Nanobody design against a Sphingomonas bleomycin resistance protein

The target is the bleomycin resistance protein of Sphingomonas sp. Leaf412, and the binder is a 126-residue nanobody (VHH).

Target sequence: MIGPPSLVPELDVADIALSKTIYRTVFGFDLLIERVEEAFAYLAIGGAHVMMQQVDGPGRRFRTAPMEVPFGRGVNFQIAVRDVDFVHERVLRSGLSIEIGLEERWYRQGDLEQGNRQFVVADPDGYLLRFYQDIGVRPVRVQSDPTA

Starting nanobody: QVQLQESGGGLVQAGGSLTLSCAVSGLTDIIIIMGWFRQAPGKEREFVAAILWDDDRTYYTDSVKGRFTISRDNAKNTVFLQMNSLKPEDTAVYYCAALVNLNNPRIDSPSSYDYWGQGTQVTVSS

The predicted pose of the binder on its target:
């Protein structure tokens, strides 16, 4: 198996037991490491890895300002999944805030377009997660090439 | 939908014990938190205990810590509240509740819970 990712974000969360449960049961992450005495968890879905720790938990915390809801201001996380519709359905049932509804976007890559099916949801602390599914490539449709 | 049915209430002497049960049925896979609340006459419904449905993490109000234990039996879809060392101030109607909607998930707030049972009376005599 490939070793751990070169970049793993660590998220401060208000209630780590609740966040851990939501990431596992709604978003589909696997719990890989848990240190209950440190209020710490390490989760993954596919190649996407995140660490979590409770804001008022023991140990060292790296903060530049007091924490205010929503957390994660100015960042979002794009997470590849095998079946974005399955994740989206679970998110809808959960009542979590969907920031951008399920959409398809096709982006030109030379003579091809690459397609994503995706949505954006806020977790309980306000961290934005963009779940997406690569839906393949297609030829660019040309009717009048320079003006298309 | 989620359906909740409490049982096990009754009259008990101070210092005694009682076990409440909450049968959970319907679309139980959407449940995030199960809770117990109680309401004494003339008072607001107050938080007693909660358990994460997918985890063994429990939460208790201070006045019941060490005396009450919340648990569940996933094979039967039942949530329990074991009440030991009962006091007259524990007298109340006890309600089982399910939190499904994560819009504003405050574990100790009745307004965060979406489904409620009918309640079961617990009376502790001195």
């Amino acid at each position: 198996m490939i070793g751990p990712p070169s970049l793993v974000p660590e998220l401060d969360v208000a209630d780590i037991a609740l966040s851990k449960t939501i990431y596992r049961t709604v978003f589909g992450f696997d719990l890989l490491i848990e240190r209950v005495e440190e209020a710490f968890a390490y989760l993954a879905i596919g190649g996407a890895h995140v660490m979590m720790q409770q804001v008022d938990g023991p140990g060292r915390r790296f903060r530049t300002a007091p924490m205010e809801v929503p957390f994660g201001r100015g960042v979002n996380f794009q997470i590849a999944v095998r079946d974005v519709d399955f994740v989206h359905e679970r998110v809808l049932r959960s009542g979590l805030s969907i920031e951008i509804g399920l959409e398809e976007r096709w982006y030109r890559q030379g003579d091809l377009e690459q397609g994503n099916r995706q949505f954006v949801v806020a977790d309980p602390d306000g961290y934005l997660l963009r779940f997406y599914q690569d839906i393949g490539v297609r030829p660019v449709r040309v009717q009048s090439d320079p003006t298309a | 939908q989620v359906q909740l049915q409490e049982s096990g209430g009754g009259l008990v002497q101070a210092g005694g014990s009682l076990t409440l049960s909450c049968a959970v049925s319907g679309l139980t896979d959407i449940i995030i938190i199960m809770g117990w609340f109680r309401q004494a006459p003339g008072k607001e419904r107050e938080f007693v205990a909660a358990i994460l449905w997918d985890d063994d993490r429990t939460y208790y109000t201070d006045s019941v810590k060490g005396r009450f234990t919340i648990s569940r039996d996933n094979a039967k879809n039942t949530v329990f509240l074991q009440m030991n060392s009962l006091k007259p101030e524990d007298t109340a109607v006890y309600y089982c509740a399910a939190l499904v909607n994560l819009n504003n998930p405050r574990i100790d707030s009745p307004s965060s819970y979406d489904y409620w049972g009918q309640g079961t009376q617990v009376t502790v005599s001195s």

The site is largely helical, taking in target A17, L18, K20, T21, I22, T25 and V26, along with R90 and R93. Target loops add D15, V69, S94 to S97 and P124, and a strand adds E34. Numbering runs sequentially along each chain and follows no antibody scheme.

Nothing here has been measured: all structures and effects on binding are computed. Each step applies two mutations to the parent, the best nanobody so far, so each outcome belongs to the pair.

Step 1 combines D55G in CDR2 with N101L in CDR3. D55 forms a salt bridge with target K20, and N101 grazes target S94 and G95. The predicted interface is far worse than the parent's. The variant has no reliable placement on the target, so its contacts are unknown. Losing a charge pair while loosening the loop with glycine may contribute.

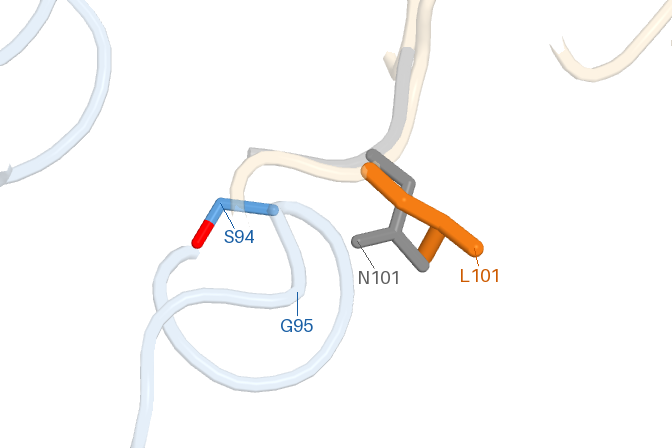
N101L near target S94 and G95, with the old side chain gray, the new one orange and target residues blue. The close-ups each come from a single predicted structure, whose polar contacts are dashed; some don't hold up in repeat predictions, and the text doesn't count them.

Step 2 makes D55L and P105V, replacing the partner of target K20 and a CDR3 proline that rests on target L18. The computed effect on binding is strongly negative. No dependable pose emerges. Leucine cannot keep the salt bridge, and valine may not hold the loop as proline does.

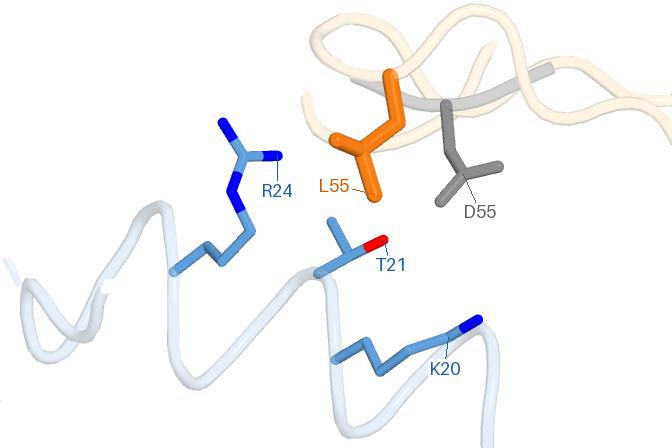
D55L beside target K20, T21 and R24.

Step 3 changes CDR3 with L102M and I107V. L102 lies against target I22, S94 and L96 and shares a backbone hydrogen bond with S94, while I107 only brushes target D15. This binder is expected to bind far less avidly than the parent, so the starting design stays. Its position is uncertain, though flexible methionine may fill the hydrophobic patch less well than leucine.

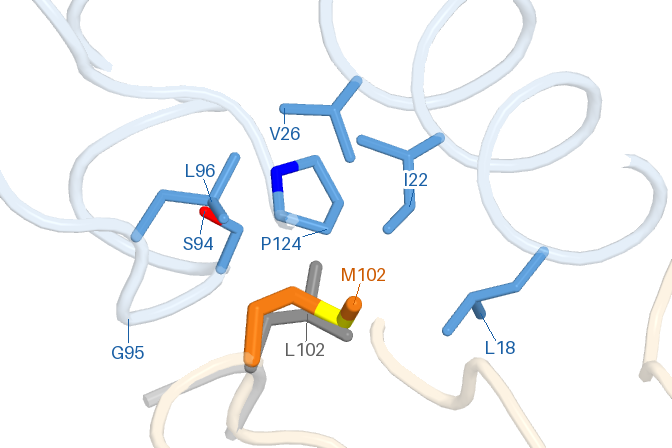
L102M overlaid on the parent's pose, among target I22, S94 and L96.

Step 4 examines D55P and R57K in CDR2, where D55 pairs with target K20 and R57 leans on target A17. Predicted binding is enhanced, and the variant becomes the parent. P55 just reaches target T21, and K57 keeps the A17 contact. Binder I30 now meets target R93, binder I33 meets target L18, and binder D54 gains a backbone hydrogen bond to target T21. Binder L102 leaves target S94, and its backbone bonds to target G95 instead. The salt bridge is evidently dispensable here, perhaps because proline fixes CDR2 in a shape that seats its neighbours better.

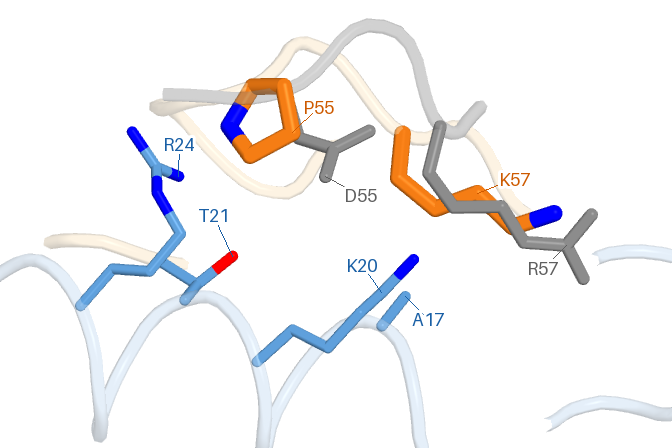
D55P and R57K with target A17, K20, T21 and R24.

Step 5 introduces L102V and N104G in CDR3. L102 sits against target I22, G95 and L96, while N104 touches target V69 and bonds backbone to backbone with target P124. The modelled interface is much poorer than the parent's. No clear binding mode is found. Valine may be too short for the patch, and glycine may leave the loop too mobile.

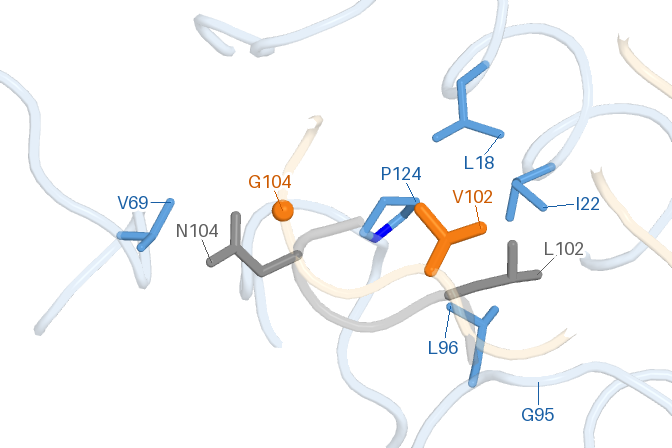
L102V and N104G on the parent's pose, with target I22, V69, L96 and P124.

Step 6 pairs Y59H with I107N. Y59, in CDR2, lies against target D15 and hydrogen bonds to it, and I107 lightly touches the same aspartate. The predicted effect on binding is large and negative. The new contacts cannot be trusted, but the shorter histidine plausibly fails to reach where the tyrosine hydroxyl does.

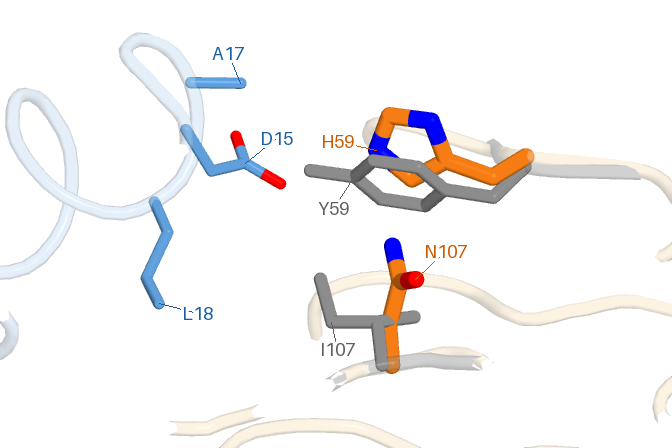
Y59H and I107N on the parent's pose, near target D15, A17 and L18.

Step 7 makes P55A and Y59E, altering the light contact with target T21 and the hydrogen bond to target D15. The variant is expected to bind much more weakly than the parent. It has no convincing pose. Glutamate could be repelled by the aspartate, and alanine gives up proline's rigidity.

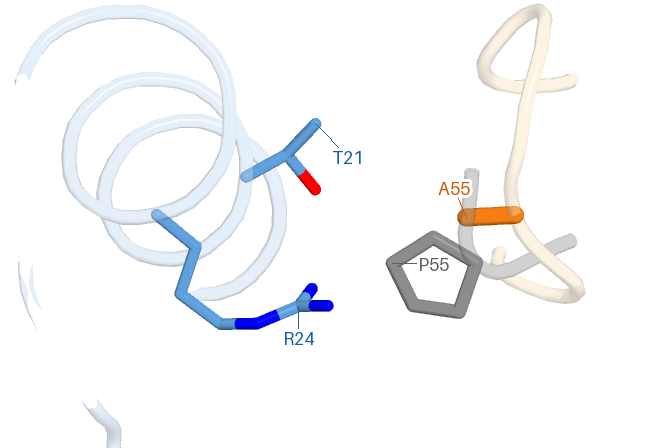
P55A on the parent's pose, beside target T21 and R24.

Step 8 looks at P55N and N104H. The proline skims target T21, and the asparagine contacts target V69 and P124. Computed binding is greatly diminished. The complex is too uncertain to show why, although a freer CDR2 or a bulkier ring beside target V69 could be responsible.

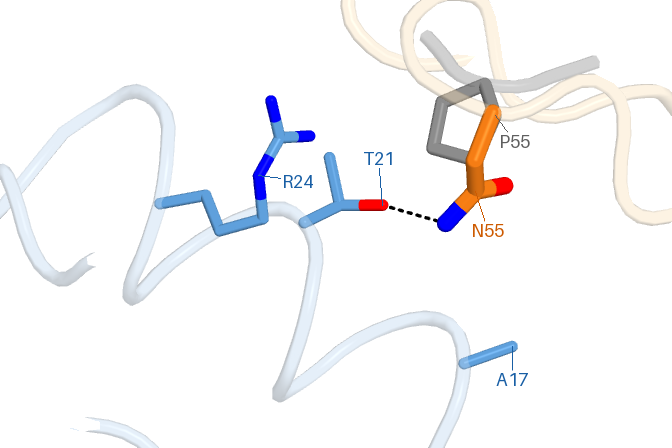
P55N with target A17, T21 and R24.

Step 9 brings together Y59A, at the partner of target D15, and L102Y, at the leucine on target I22 and L96. The predicted interface falls far below the parent's. The binder cannot be placed reliably. Alanine removes both ring and hydroxyl, and tyrosine may be too large for the leucine's space.

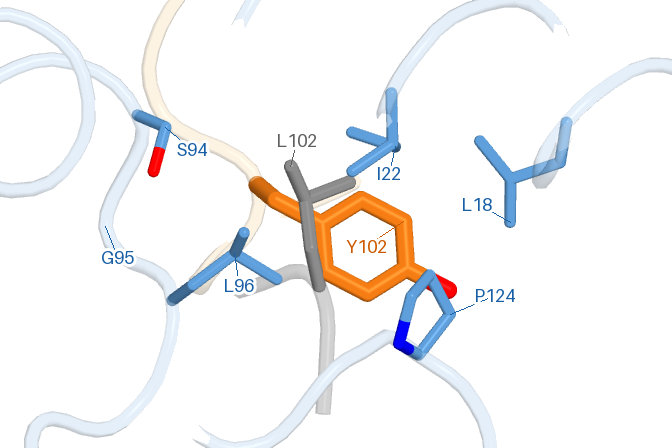
L102Y among target L18, I22, G95 and L96.

Step 10 makes I30V in CDR1, where isoleucine rests on target R93, and L102K, where leucine covers target I22 and L96. The modelled effect on binding is sharply negative. No trustworthy contacts result. Burying a charge against hydrophobic residues is a likely cost, though the smaller valine may also matter.

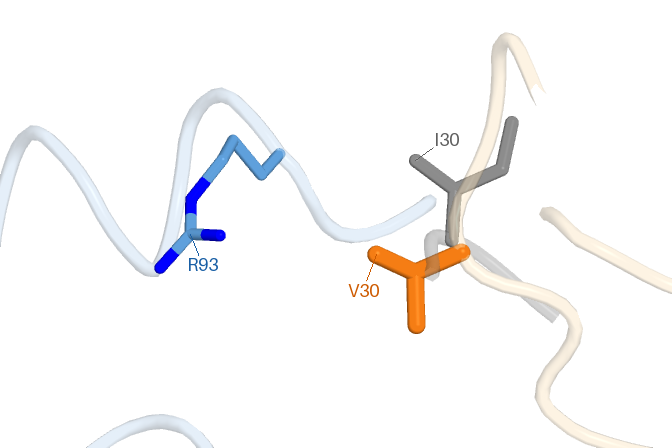
I30V on the parent's pose, next to target R93.

Step 11 applies Y59F and L102S, again at the contacts with target D15 and with target I22 and L96. This binder is predicted to hold the target far less tightly than the parent. Its pose is unresolved. Phenylalanine lacks the hydrogen-bonding hydroxyl and serine offers little nonpolar surface, so either could explain the result.

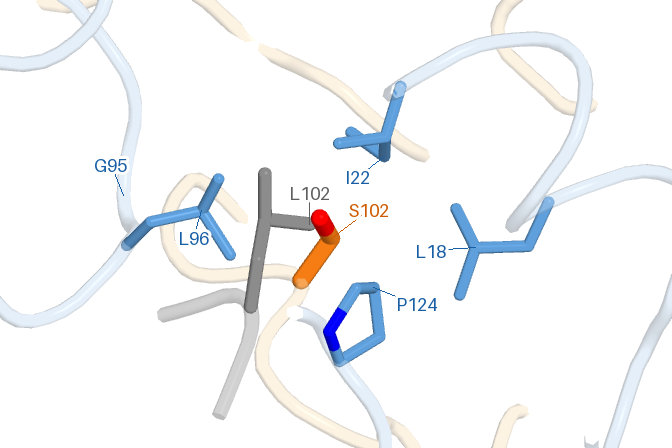
L102S on the parent's pose, with target I22, G95 and L96.

Step 12 tests P55S and Y59K, at the residues facing target T21 and D15 respectively. Predicted binding is much reduced. Again there is no settled pose. Lysine could in principle pair with the aspartate, but opposite charge appears insufficient, at least when the proline is also lost.

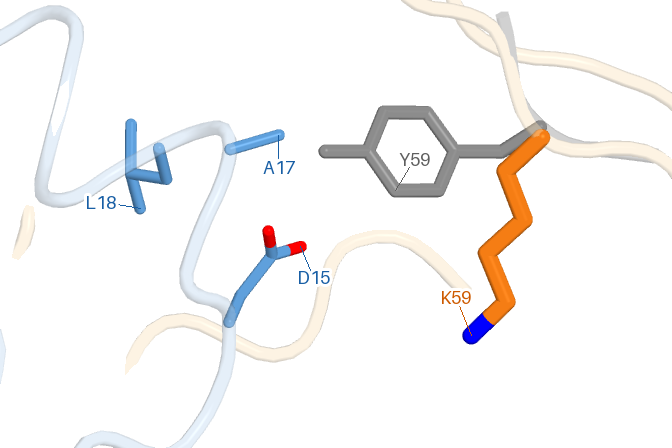
Y59K on the parent's pose, near target D15, A17 and L18.

Step 13 combines D29F in CDR1 with N103T in CDR3. D29 makes a salt bridge with target R93, and N103 touches target S97 and hydrogen bonds to its backbone. The computed interface is better than the parent's, and both mutations are carried forward. F29 lies against target R93, T103 only grazes target S97 and P124, and binder I30 gains a backbone-to-backbone hydrogen bond with R93. That bond and the ring's contact with the long arginine side chain may outweigh the two polar interactions lost.

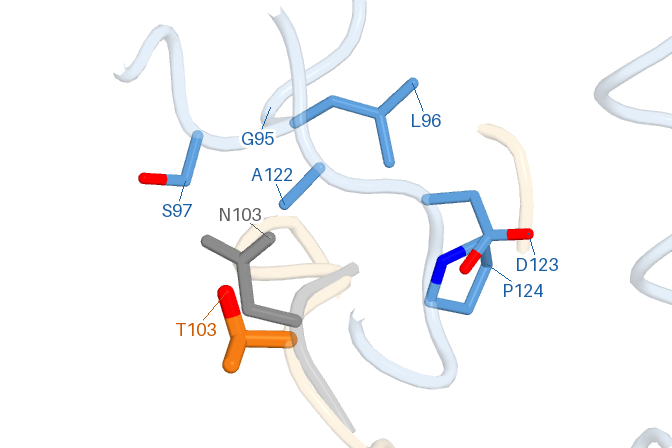
N103T with target L96, S97 and P124.

Step 14 makes F29L and N101E. F29 rests on target R93, and N101 has a marginal contact with target G95. The expected effect on binding is strongly negative. Both new residues keep those contacts, but the pose shifts: binder I33, L52 and L102 lose their contacts with target L18, A17 and L96 respectively. This lost packing probably accounts for the drop, though the local contacts do not explain the shift.

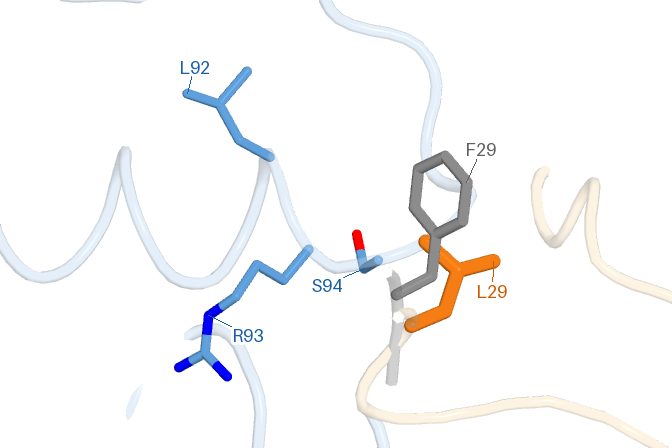
F29L beside target L92, R93 and S94.

Step 15 swaps isomers with I30L and L52I. I30 bonds through its backbone to target R93, and L52, in CDR2, covers target A17 and L18. The variant is predicted to bind more avidly than the parent and replaces it. L30 keeps the bond and packs against target R90 and R93, while I52 retains only the L18 contact. Binder F29 moves from target R93 to S94 and G95, and binder I31 reaches target T25. The altered branching seems to let CDR1 settle across more of the site.

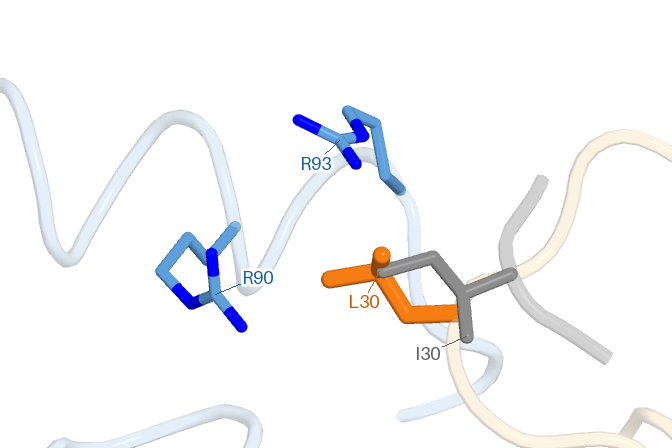
I30L with target R90 and R93.

Step 16 examines F29Y and K57Y. F29 lies on target S94 and G95, and K57 on target A17. Modelled binding is enhanced, making this the new parent. Both tyrosines keep those contacts, and Y57 adds a hydrogen bond to target K20. That bond, along with removing a positive charge near the target lysine, is a plausible reason, but F29Y may contribute too.

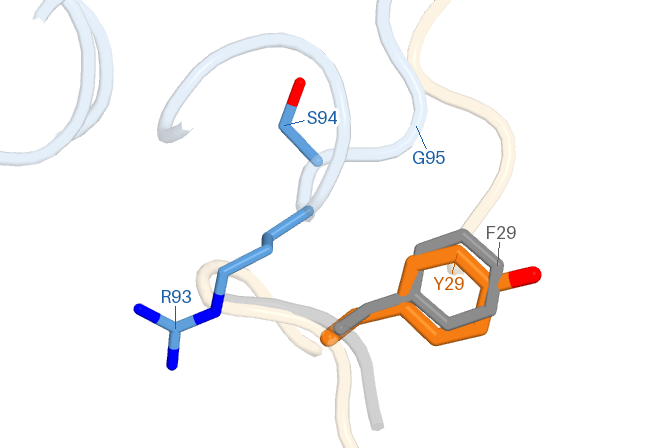
F29Y beside target R93, S94 and G95.

Step 17 restores two starting residues with I52L and Y57R. In this parent I52 touches both target A17 and L18, and Y57 contacts target A17 and K20. The predicted interface is far worse than the parent's. No credible pose is obtained. Arginine may be repelled by target K20, yet the starting design accommodates both residues, so their cost probably depends on the surrounding mutations.

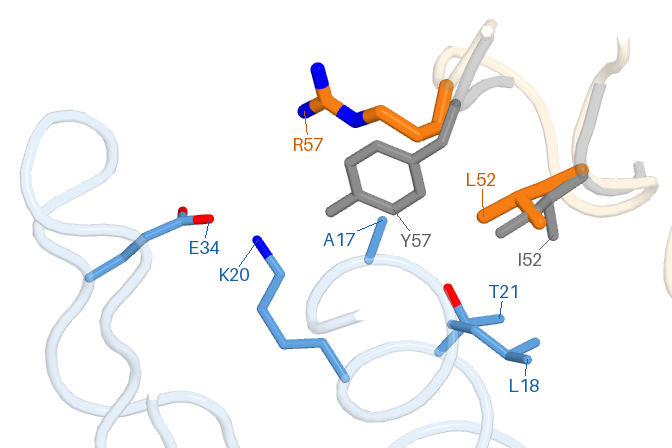
I52L and Y57R on the parent's pose, with target A17, L18 and K20.

Step 18 makes Y29F and L102H. Y29 covers target S94 and G95, and L102 meets target I22, G95 and L96. The computed effect on binding is heavily negative. The variant's placement is unclear. Since phenylalanine serves at position 29 in earlier parents, polar histidine in the hydrophobic patch is the likelier cause.

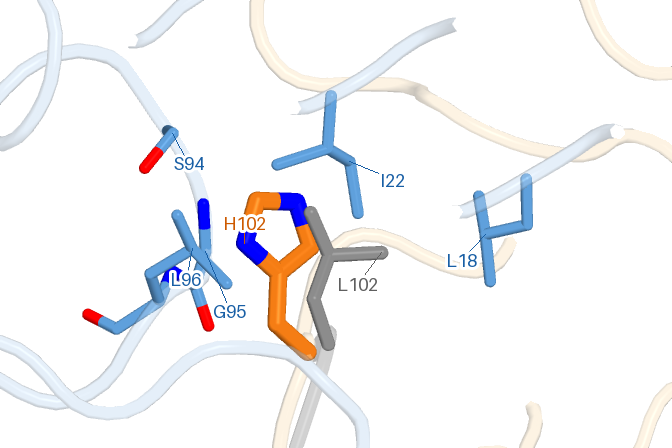
L102H on the parent's pose, among target I22, G95 and L96.

The best design overall comes from step 16 and is predicted to bind far better than the start, with a confidently modelled interface. Its net mutations are D29Y, I30L, L52I, D55P, R57Y and N103T.

Final nanobody: QVQLQESGGGLVQAGGSLTLSCAVSGLTYLIIIMGWFRQAPGKEREFVAAIIWDPDYTYYTDSVKGRFTISRDNAKNTVFLQMNSLKPEDTAVYYCAALVNLTNPRIDSPSSYDYWGQGTQVTVSS

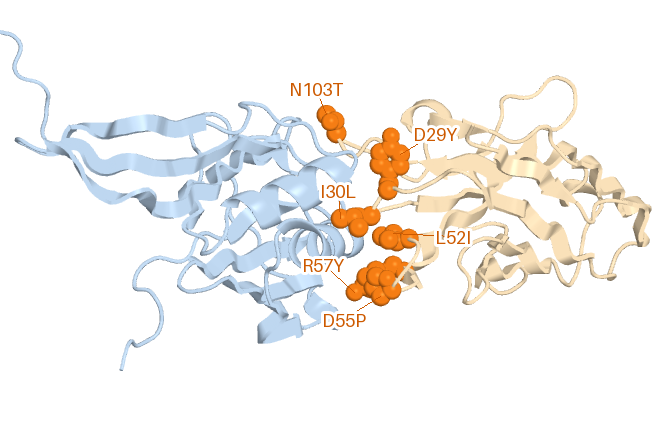
The final complex, with the target pale blue, the binder pale orange and side chains that differ from the start as orange spheres.

The predictions favor a largely hydrophobic binder face with a few well-placed hydrogen bonds. In CDR1 that means an aromatic residue at 29 over target S94 and G95, leucine at 30 against target R90 and R93, and isoleucines at 31 and 33 on target T25, V26 and L18. In CDR2 they favor isoleucine at 52 on target A17 and L18, proline at 55 on target T21, and tyrosines at 57 and 59 bonding to target K20 and D15. In CDR3 they keep leucine at 102 against target I22 and L96, asparagine at 104 on target V69 and proline at 105 on target L18. Binder positions 30, 102 and 104 also make backbone hydrogen bonds to target R93, G95 and P124 respectively.

The starting salt bridges from binder positions 29 and 55 need not be preserved. The predictions disfavor every tested pair that replaces binder L102, Y59 or the acquired P55 and, on thinner evidence, those that alter N101, N104, P105 or I107. Because the mutations all come in pairs, these are positions to treat with caution, and none is shown to be essential by itself.